The target was glutaredoxin 4 from Buchnera aphidicola subsp. Schizaphis graminum.

Target sequence: MNVIEKIERQIKDNIILIYMKGTPQSPSCGFSAQAVQALSICGEKFAYVDILENLDIRKELPRYANWPTFPQLWIKGELIGGCSIILEMLENGELKKIISNAVLNSK

Starting nanobody, numbered sequentially along the chain: QVQLAESGGGLVQPGGSLRLSCSASGGTSIISSMGWYRQAPGKQRELVASIKQAGGGKTNYADSVKGRFTISRDNVEKRVYLEMNNLKPEDTAVYYCNARRLGVDYWGQGTQVTVSS

Predicted complex (target, then binder):
């Protein structure tokens, strides 16, 4: 399976997906740590991909997404943003709303 | 929360060209899709062209404009463009910029394109 097909399957098959450096329990950079902490506050399950363990994805996702940095939050197959966008959406209440709606509407 | 501003419409003779521009402001998340719709008098609003953020910038065109119109997007400036070539009288319409954010569609006020001798 080529890397583009892998990415498309991942974002299709996971309602909430974060591409990050490290794991939610052991983030490898401050931006990934802050993003996953914000996401955890929202109280819904989410998937992740550690791009340090997936170098093909690390290389190709920025081009595919037209977004050059990690972390990247994807919800229902759409790129939401990186760390600064995630934090702003947490602070203004949008993040919890979009996550709750995505989970509810997928049942 | 997304505000859209169109420009570039006007009067042009058949066979001529126009370039429409639209800028987006407001909102914090990425805009997943931008595009152009048009509405001629007495007709329903129809898709002209759209372009996605992801998938390498996938585009979609109405059959009636394929080969004549080109959509492009500036992700840094949150702008979308429509290059319209070989314009025909049937292209006469109000053209609306569209953006999709968090599952919601936003619309500009429209810019008139008139193709007439």
């Amino acid at each position: 399976m080529n890397v583009i097909e892998k990415i498309e399957r991942q974002i299709k098959d996971n309602i909430i997906l974060i591409y990050m450096k490290g794991t939610p329990q052991s983030p490898s950079c401050g931006f990934s740590a802050q993003a996953v902490q914000a996401l955890s506050i929202c109280g819904e399950k989410f998937a992740y991909v550690d791009i340090l363990e997936n170098l093909d994805i690390r290389k190709e996702l920025p081009r595919y997404a037209n977004w050059p940095t990690f972390p990247q939050l994807w919800i229902k197959g759409e790129l939401i943003g990186g760390c600064s966008i995630i934090l702003e959406m947490l602070e203004n209440g949008e993040l919890k709303k979009i996550i709750s709606n995505a989970v509810l509407n997928s049942k | 929360q997304v505000q859209l501003a169109e420009s570039g419409g006007g009067l042009v003779q058949p066979g001529g060209s126009l370039r429409l521009s639209c800028s987006a402001s407001g909102g914090t998340s990425i805009i997943s899709s931008m595009g152009w719709y048009r509405q001629a008098p007495g007709k329903q609003r129809e898709l002209v062209a759209s372009i996605k953020q992801a998938g390498g910038g996938k585009t979609n065109y109405a059959d009636s404009v394929k080969g004549r119109f080109t959509i492009s997007r500036d992700n840094v400036e949150k702008r979308v463009y429509l290059e319209m070539n070989n314009l025909k009288p049937e292209d006469t319409a109000v053209y609306y910029c569209n953006a999709r954010r968090l599952g919601v569609d936003y619309w500009g006020q429209g810019t008139q394109v008139t193709v007439s001798s």

Every structure and binding outcome described here was computed, not measured.

The first variant, p.Ala54Pro in CDR2, was predicted to weaken binding greatly. The nanobody's Ala54 had rested against Trp74 on a target strand, and with proline the complex could no longer be placed reliably. Proline restricts the backbone and removes its amide hydrogen, which this loop may not have tolerated.

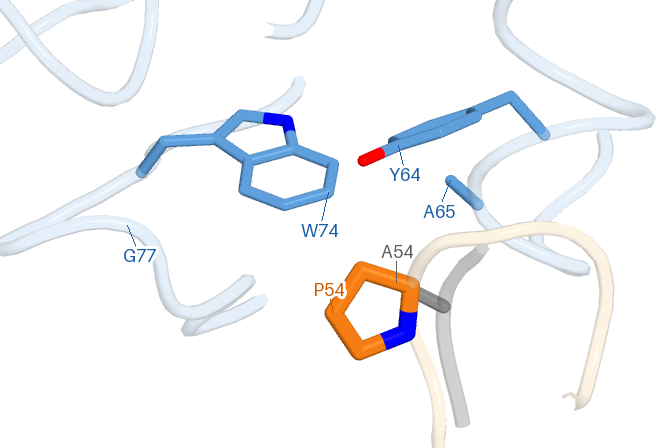
The p.Ala54Pro site near target Tyr64, Ala65 and Trp74, with the old side chain in gray, the new one in orange and target residues in blue. These views use one predicted model apiece and draw its polar contacts as dashes; only those that persist from model to model count as bonds in the text.

The combination p.Ser29Asp/p.Lys58Arg/p.Leu102Tyr, with one replacement in each CDR, ranked worse than the baseline. Ser29 had touched target Ile80, Leu102 had met Met89 and Ile98, and Lys58 had no consistent partner. The variant gave no dependable binding mode. A charge or a larger, more polar ring might fit poorly on that hydrophobic surface, but the three effects could not be separated.

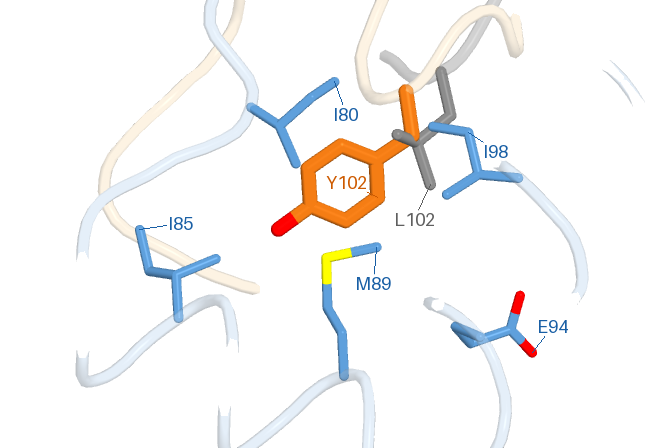
The p.Leu102Tyr site with target Ile80, Met89, Glu94 and Ile98.

In CDR1, p.Ile30Val was predicted to strengthen binding, and it became the baseline. Valine kept the contacts with target Trp67, Leu79 and Ile80 and the main-chain hydrogen bond to Ile80, losing only Gly81. No new contact explained the gain, though the shorter branched side chain may have sat more comfortably against the strand.

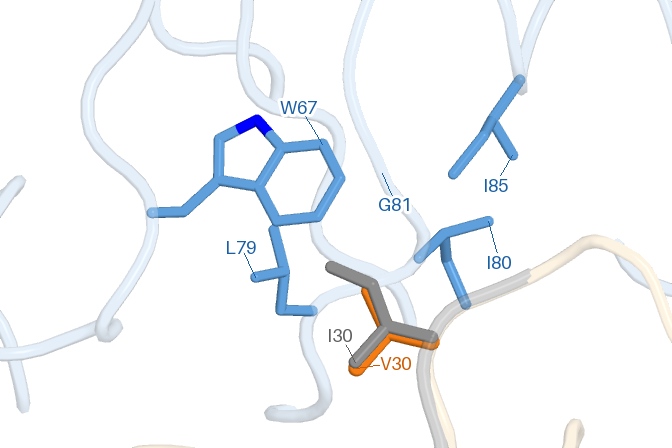
The p.Ile30Val site with target Trp67, Leu79, Ile80 and Gly81.

With p.Thr28Ser, also in CDR1, predicted binding was essentially unchanged, so threonine stayed. Thr28 had leaned on target Glu88 and hydrogen-bonded to Glu94, whereas serine bonded to Glu88 and touched both it and Met89. Either small hydroxyl side chain apparently suited this acidic helical surface.

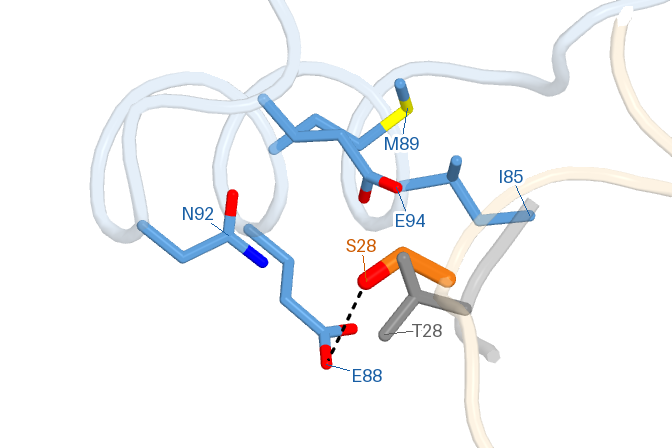
The p.Thr28Ser site with target Glu88, Met89 and Glu94.

The CDR2 replacement p.Gly56Phe was predicted to boost binding greatly and was carried forward. Glycine had offered only a main-chain hydrogen bond to target Tyr64. Phenylalanine preserved it and laid its ring against Ile4, Arg63 and Tyr64. Covering this previously unused helical patch probably accounted for the gain, since an aromatic ring pairs well with aliphatic, arginine and tyrosine side chains.

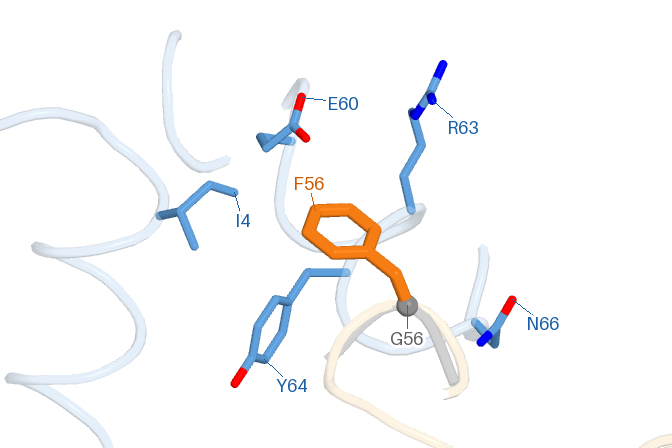
The p.Gly56Phe site with target Ile4, Arg63 and Tyr64.

On the new baseline, p.Thr28Ser again ranked about the same and was not kept. In these models both threonine and serine simply rested against target Glu88, suggesting that the threonine methyl group added little.

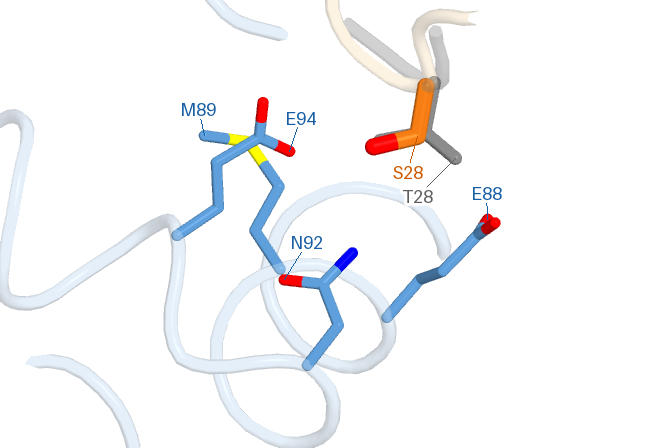
The p.Thr28Ser site in the Phe56 background, with target Glu88, Met89 and Glu94.

Predicted binding was about level with p.Phe56Tyr, and phenylalanine remained. Tyrosine retained the contacts with target Ile4, Arg63 and Tyr64, including the main-chain bond, and added a hydrogen bond to Glu60. The ring seemed to be what mattered, perhaps because an exposed hydrogen bond gains little over the bonds to water it replaces.

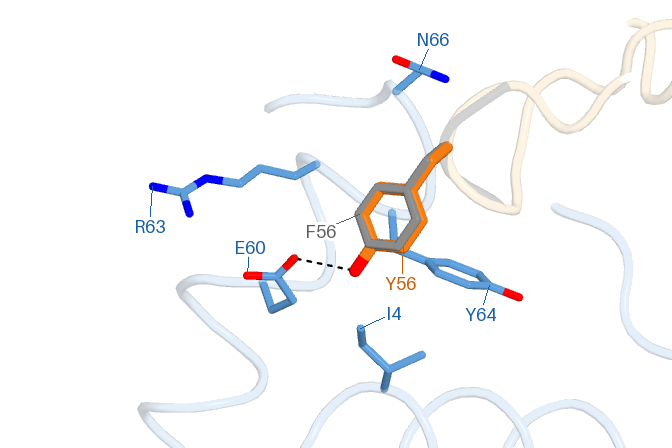
The p.Phe56Tyr site with target Ile4, Glu60, Arg63 and Tyr64.

The variant p.Ser29Phe/p.Gly55Ala/p.Arg101Gln, spanning all three CDRs, ranked better, and all three replacements entered the baseline. Ser29 had touched target Ile80 and Met89, and phenylalanine extended that reach to Ile98. Ala55 kept the main-chain bond to Tyr64 and added a nonpolar contact with it. Gln101 gave up the arginine's salt bridge to Glu94 and only grazed Glu78, while the neighboring Leu102 gained contacts with Ile75 and Glu78 and a backbone hydrogen bond to Glu78. Fuller hydrophobic coverage may have outweighed the lost charge pair, although this variant alone could not assign credit.

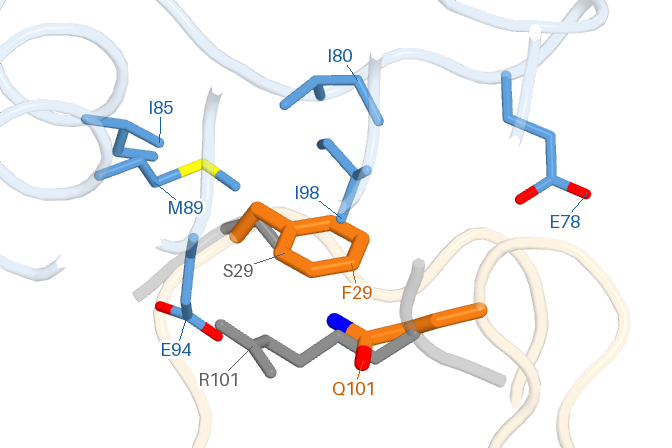
The p.Ser29Phe and p.Arg101Gln sites with target Glu78, Ile80, Met89, Glu94 and Ile98.

The reversion p.Ala55Gly left predicted binding much as it was, and alanine was retained. Glycine lost the nonpolar contact with target Tyr64 but kept the main-chain bond. The methyl group was therefore unlikely to have driven the preceding improvement.

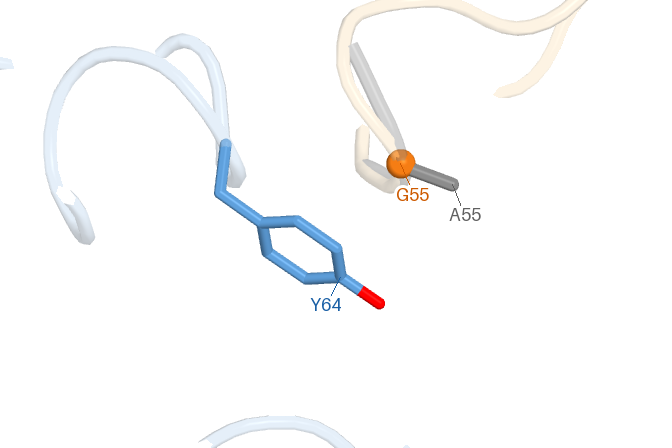
The p.Ala55Gly site beside target Tyr64.

Within CDR2, p.Gln53Trp/p.Ala55Gly/p.Phe56Gly ranked far worse. Gln53 had hydrogen-bonded to the backbone of target Ala65 and Asn66, Ala55 had met Tyr64, and Phe56 had covered Ile4, Arg63 and Tyr64. The variant's position on the target was too uncertain to interpret. Gly55 alone had been neutral, so the likelier causes were loss of the Phe56 ring, the bulk of tryptophan at 53, or both.

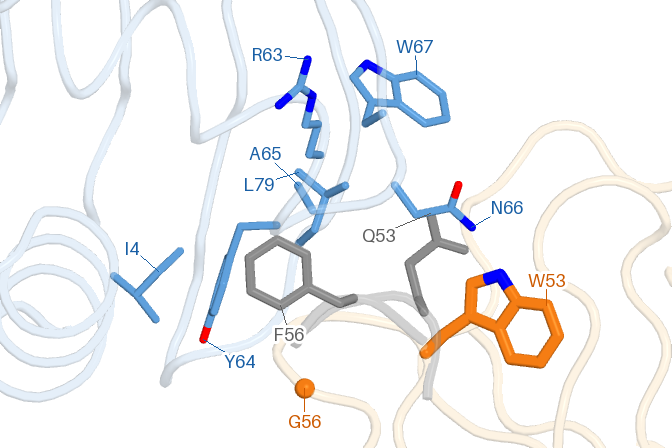
The p.Gln53Trp and p.Phe56Gly sites with target Ile4, Arg63, Tyr64, Ala65 and Asn66.

Predicted binding was weaker with p.Phe29Val, so the baseline stood. Valine still touched target Ile80 and Met89 but fell short of Ile98. The binder's Thr28 also lost its bond to Glu94, and Leu102 lost its nonpolar contacts with Ile75 and Glu78. The large ring appeared to fill the space between strand and helices while supporting its neighbors, which argued that Phe29 had contributed to the earlier combined gain.

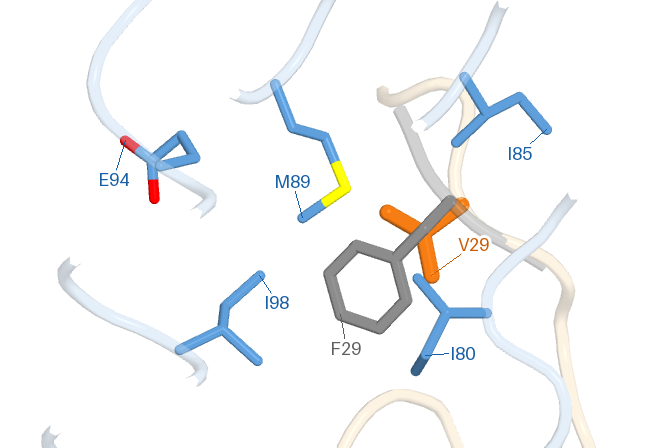
The p.Phe29Val site with target Ile80, Met89 and Ile98.

The replacement p.Thr28Asn was predicted to diminish binding sharply and was discarded. Threonine had touched target Glu88 and Met89 and bonded to Glu94, but asparagine merely brushed Ile85. The binder's Phe29 moved from Ile80 and Ile98 to Ile85 and Glu88, and Val30 lost its main-chain bond to Ile80. A new salt bridge from binder Arg100 to Glu78 did not compensate. Since serine had been tolerated, the larger amide probably unseated CDR1.

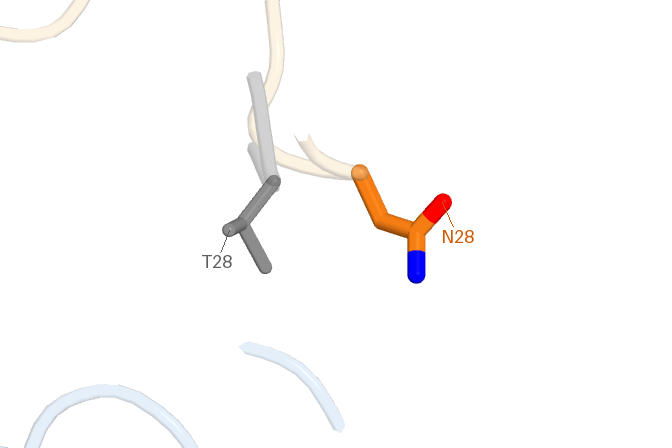
The p.Thr28Asn site with the old binder laid onto the new pose, where no target residue was close enough to draw.

Across CDR1 and CDR2, p.Ser32Tyr/p.Ala55Gln/p.Phe56Gly ranked far below the baseline. Ser32 had touched and hydrogen-bonded to target Glu78, while Ala55 and Phe56 had both bonded to the Tyr64 backbone. No trustworthy arrangement of the complex emerged. Removing the ring from Ile4, Arg63 and Tyr64 was again a plausible cause, and the larger residues at 32 and 55 may have added crowding, but neither was tested alone.

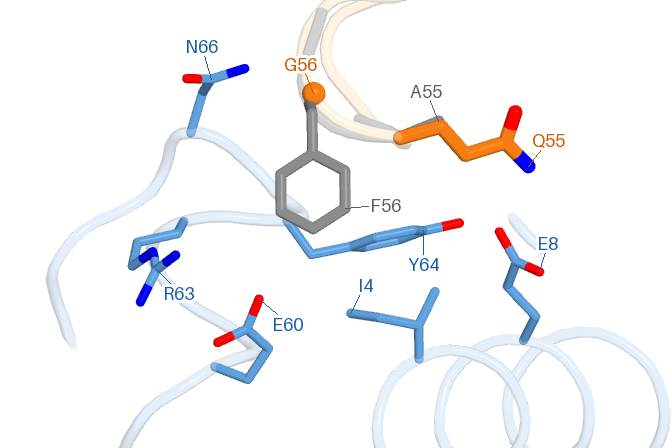
The p.Phe56Gly and p.Ala55Gln sites, with the variant laid onto the earlier design's pose near target Ile4, Arg63 and Tyr64.

The variant p.Val30Tyr ranked worse and was set aside. Tyrosine still met target Trp67 and Leu79 and bonded to the Ala65 backbone, but it lost both the contact and the main-chain bond with Ile80. The binder shifted: Thr28 left Glu88 and Glu94, Phe29 traded Ile80 for Ile85, and Gln53 gained contacts with Asn66. Together with valine's advantage over isoleucine, this suggested a site with little room to spare.

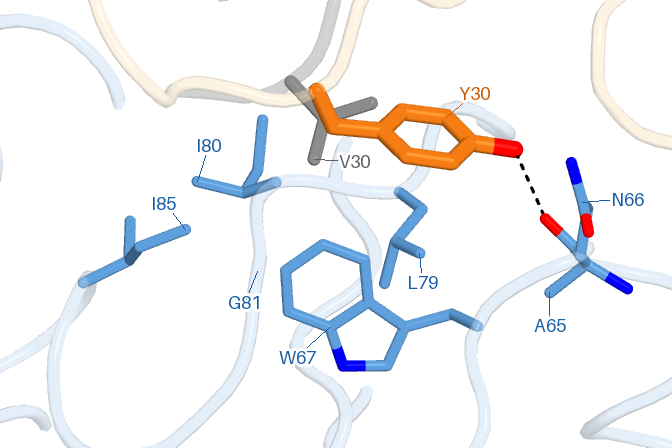
The p.Val30Tyr site with target Ala65, Trp67, Leu79 and Ile80.

For p.Gln53Val, predicted binding was much weaker, and glutamine stayed. Its side chain had bonded to the backbone of target Ala65 and Asn66, and its own backbone to Asn66. Valine only rested against Asn66. Although the binder's Ala54 gained Ala65, Thr28 lost Glu88 and Glu94, and Phe29 slid from Ile80 to Ile85 and Glu88. The glutamine's hydrogen bonds, which a short nonpolar side chain cannot replace, seemed to help position both loops.

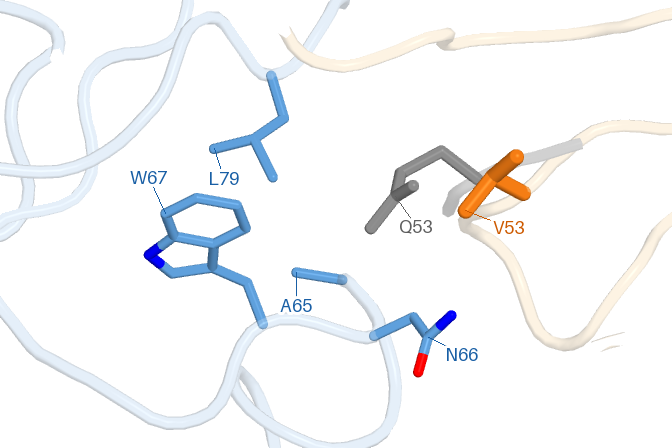
The p.Gln53Val site with target Ala65, Asn66 and Trp67.

In CDR2, p.Gly57Ala was predicted to weaken binding severely and was not adopted. Gly57 had made only glancing contact with target Asn66, yet the alanine variant had no well-defined placement. The contacts did not explain so large a loss, though the loop may need a backbone conformation that glycine adopts most easily.

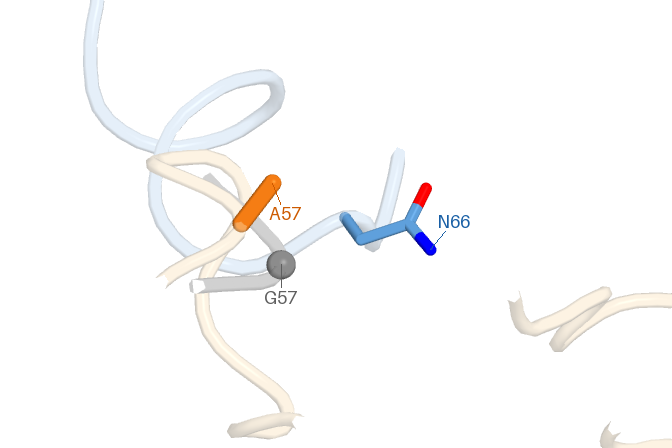
The p.Gly57Ala site beside target Asn66.

The best design overall carried p.Ser29Phe/p.Ile30Val/p.Gly55Ala/p.Gly56Phe/p.Arg101Gln. It ranked far better than the starting nanobody, and its interface was predicted with confidence.

Final sequence: QVQLAESGGGLVQPGGSLRLSCSASGGTFVISSMGWYRQAPGKQRELVASIKQAAFGKTNYADSVKGRFTISRDNVEKRVYLEMNNLKPEDTAVYYCNARQLGVDYWGQGTQVTVSS

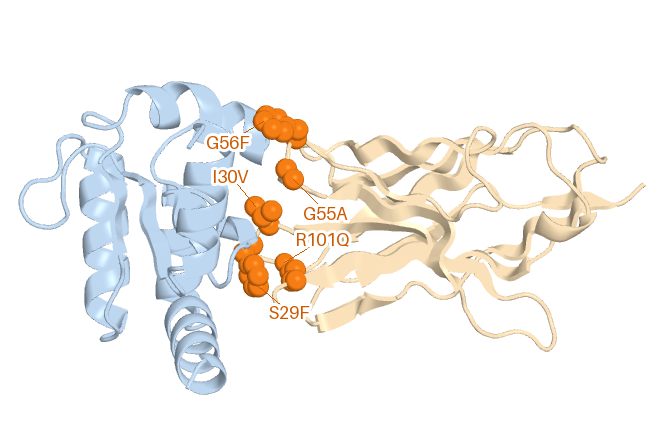
The whole final complex, with the target in pale blue, the binder in pale orange and the side chains that differ from the start as orange spheres.

The predictions favored a binder that covered two largely hydrophobic patches on this target. One, formed by Ile4, Arg63 and Tyr64, called for an aromatic ring at binder position 56, either phenylalanine or tyrosine. The other, around Ile80, Met89 and Ile98, was best served by phenylalanine at 29, with Leu102 alongside. Between them, the models preferred a compact valine at 30, bonded through its backbone to target Ile80, and glutamine at 53, bonded to target Ala65 and Asn66. A small hydroxyl residue suited position 28, and either glycine or alanine suited 55. Ser32 bonded to target Glu78 but was never varied alone, and the salt bridge from position 101 appeared dispensable in the combination tested.

The predictions disfavored removing the ring at 56, shrinking Phe29, putting a bulky residue at 30, asparagine at 28 or valine at 53, and disturbing the CDR2 backbone with proline at 54 or alanine at 57.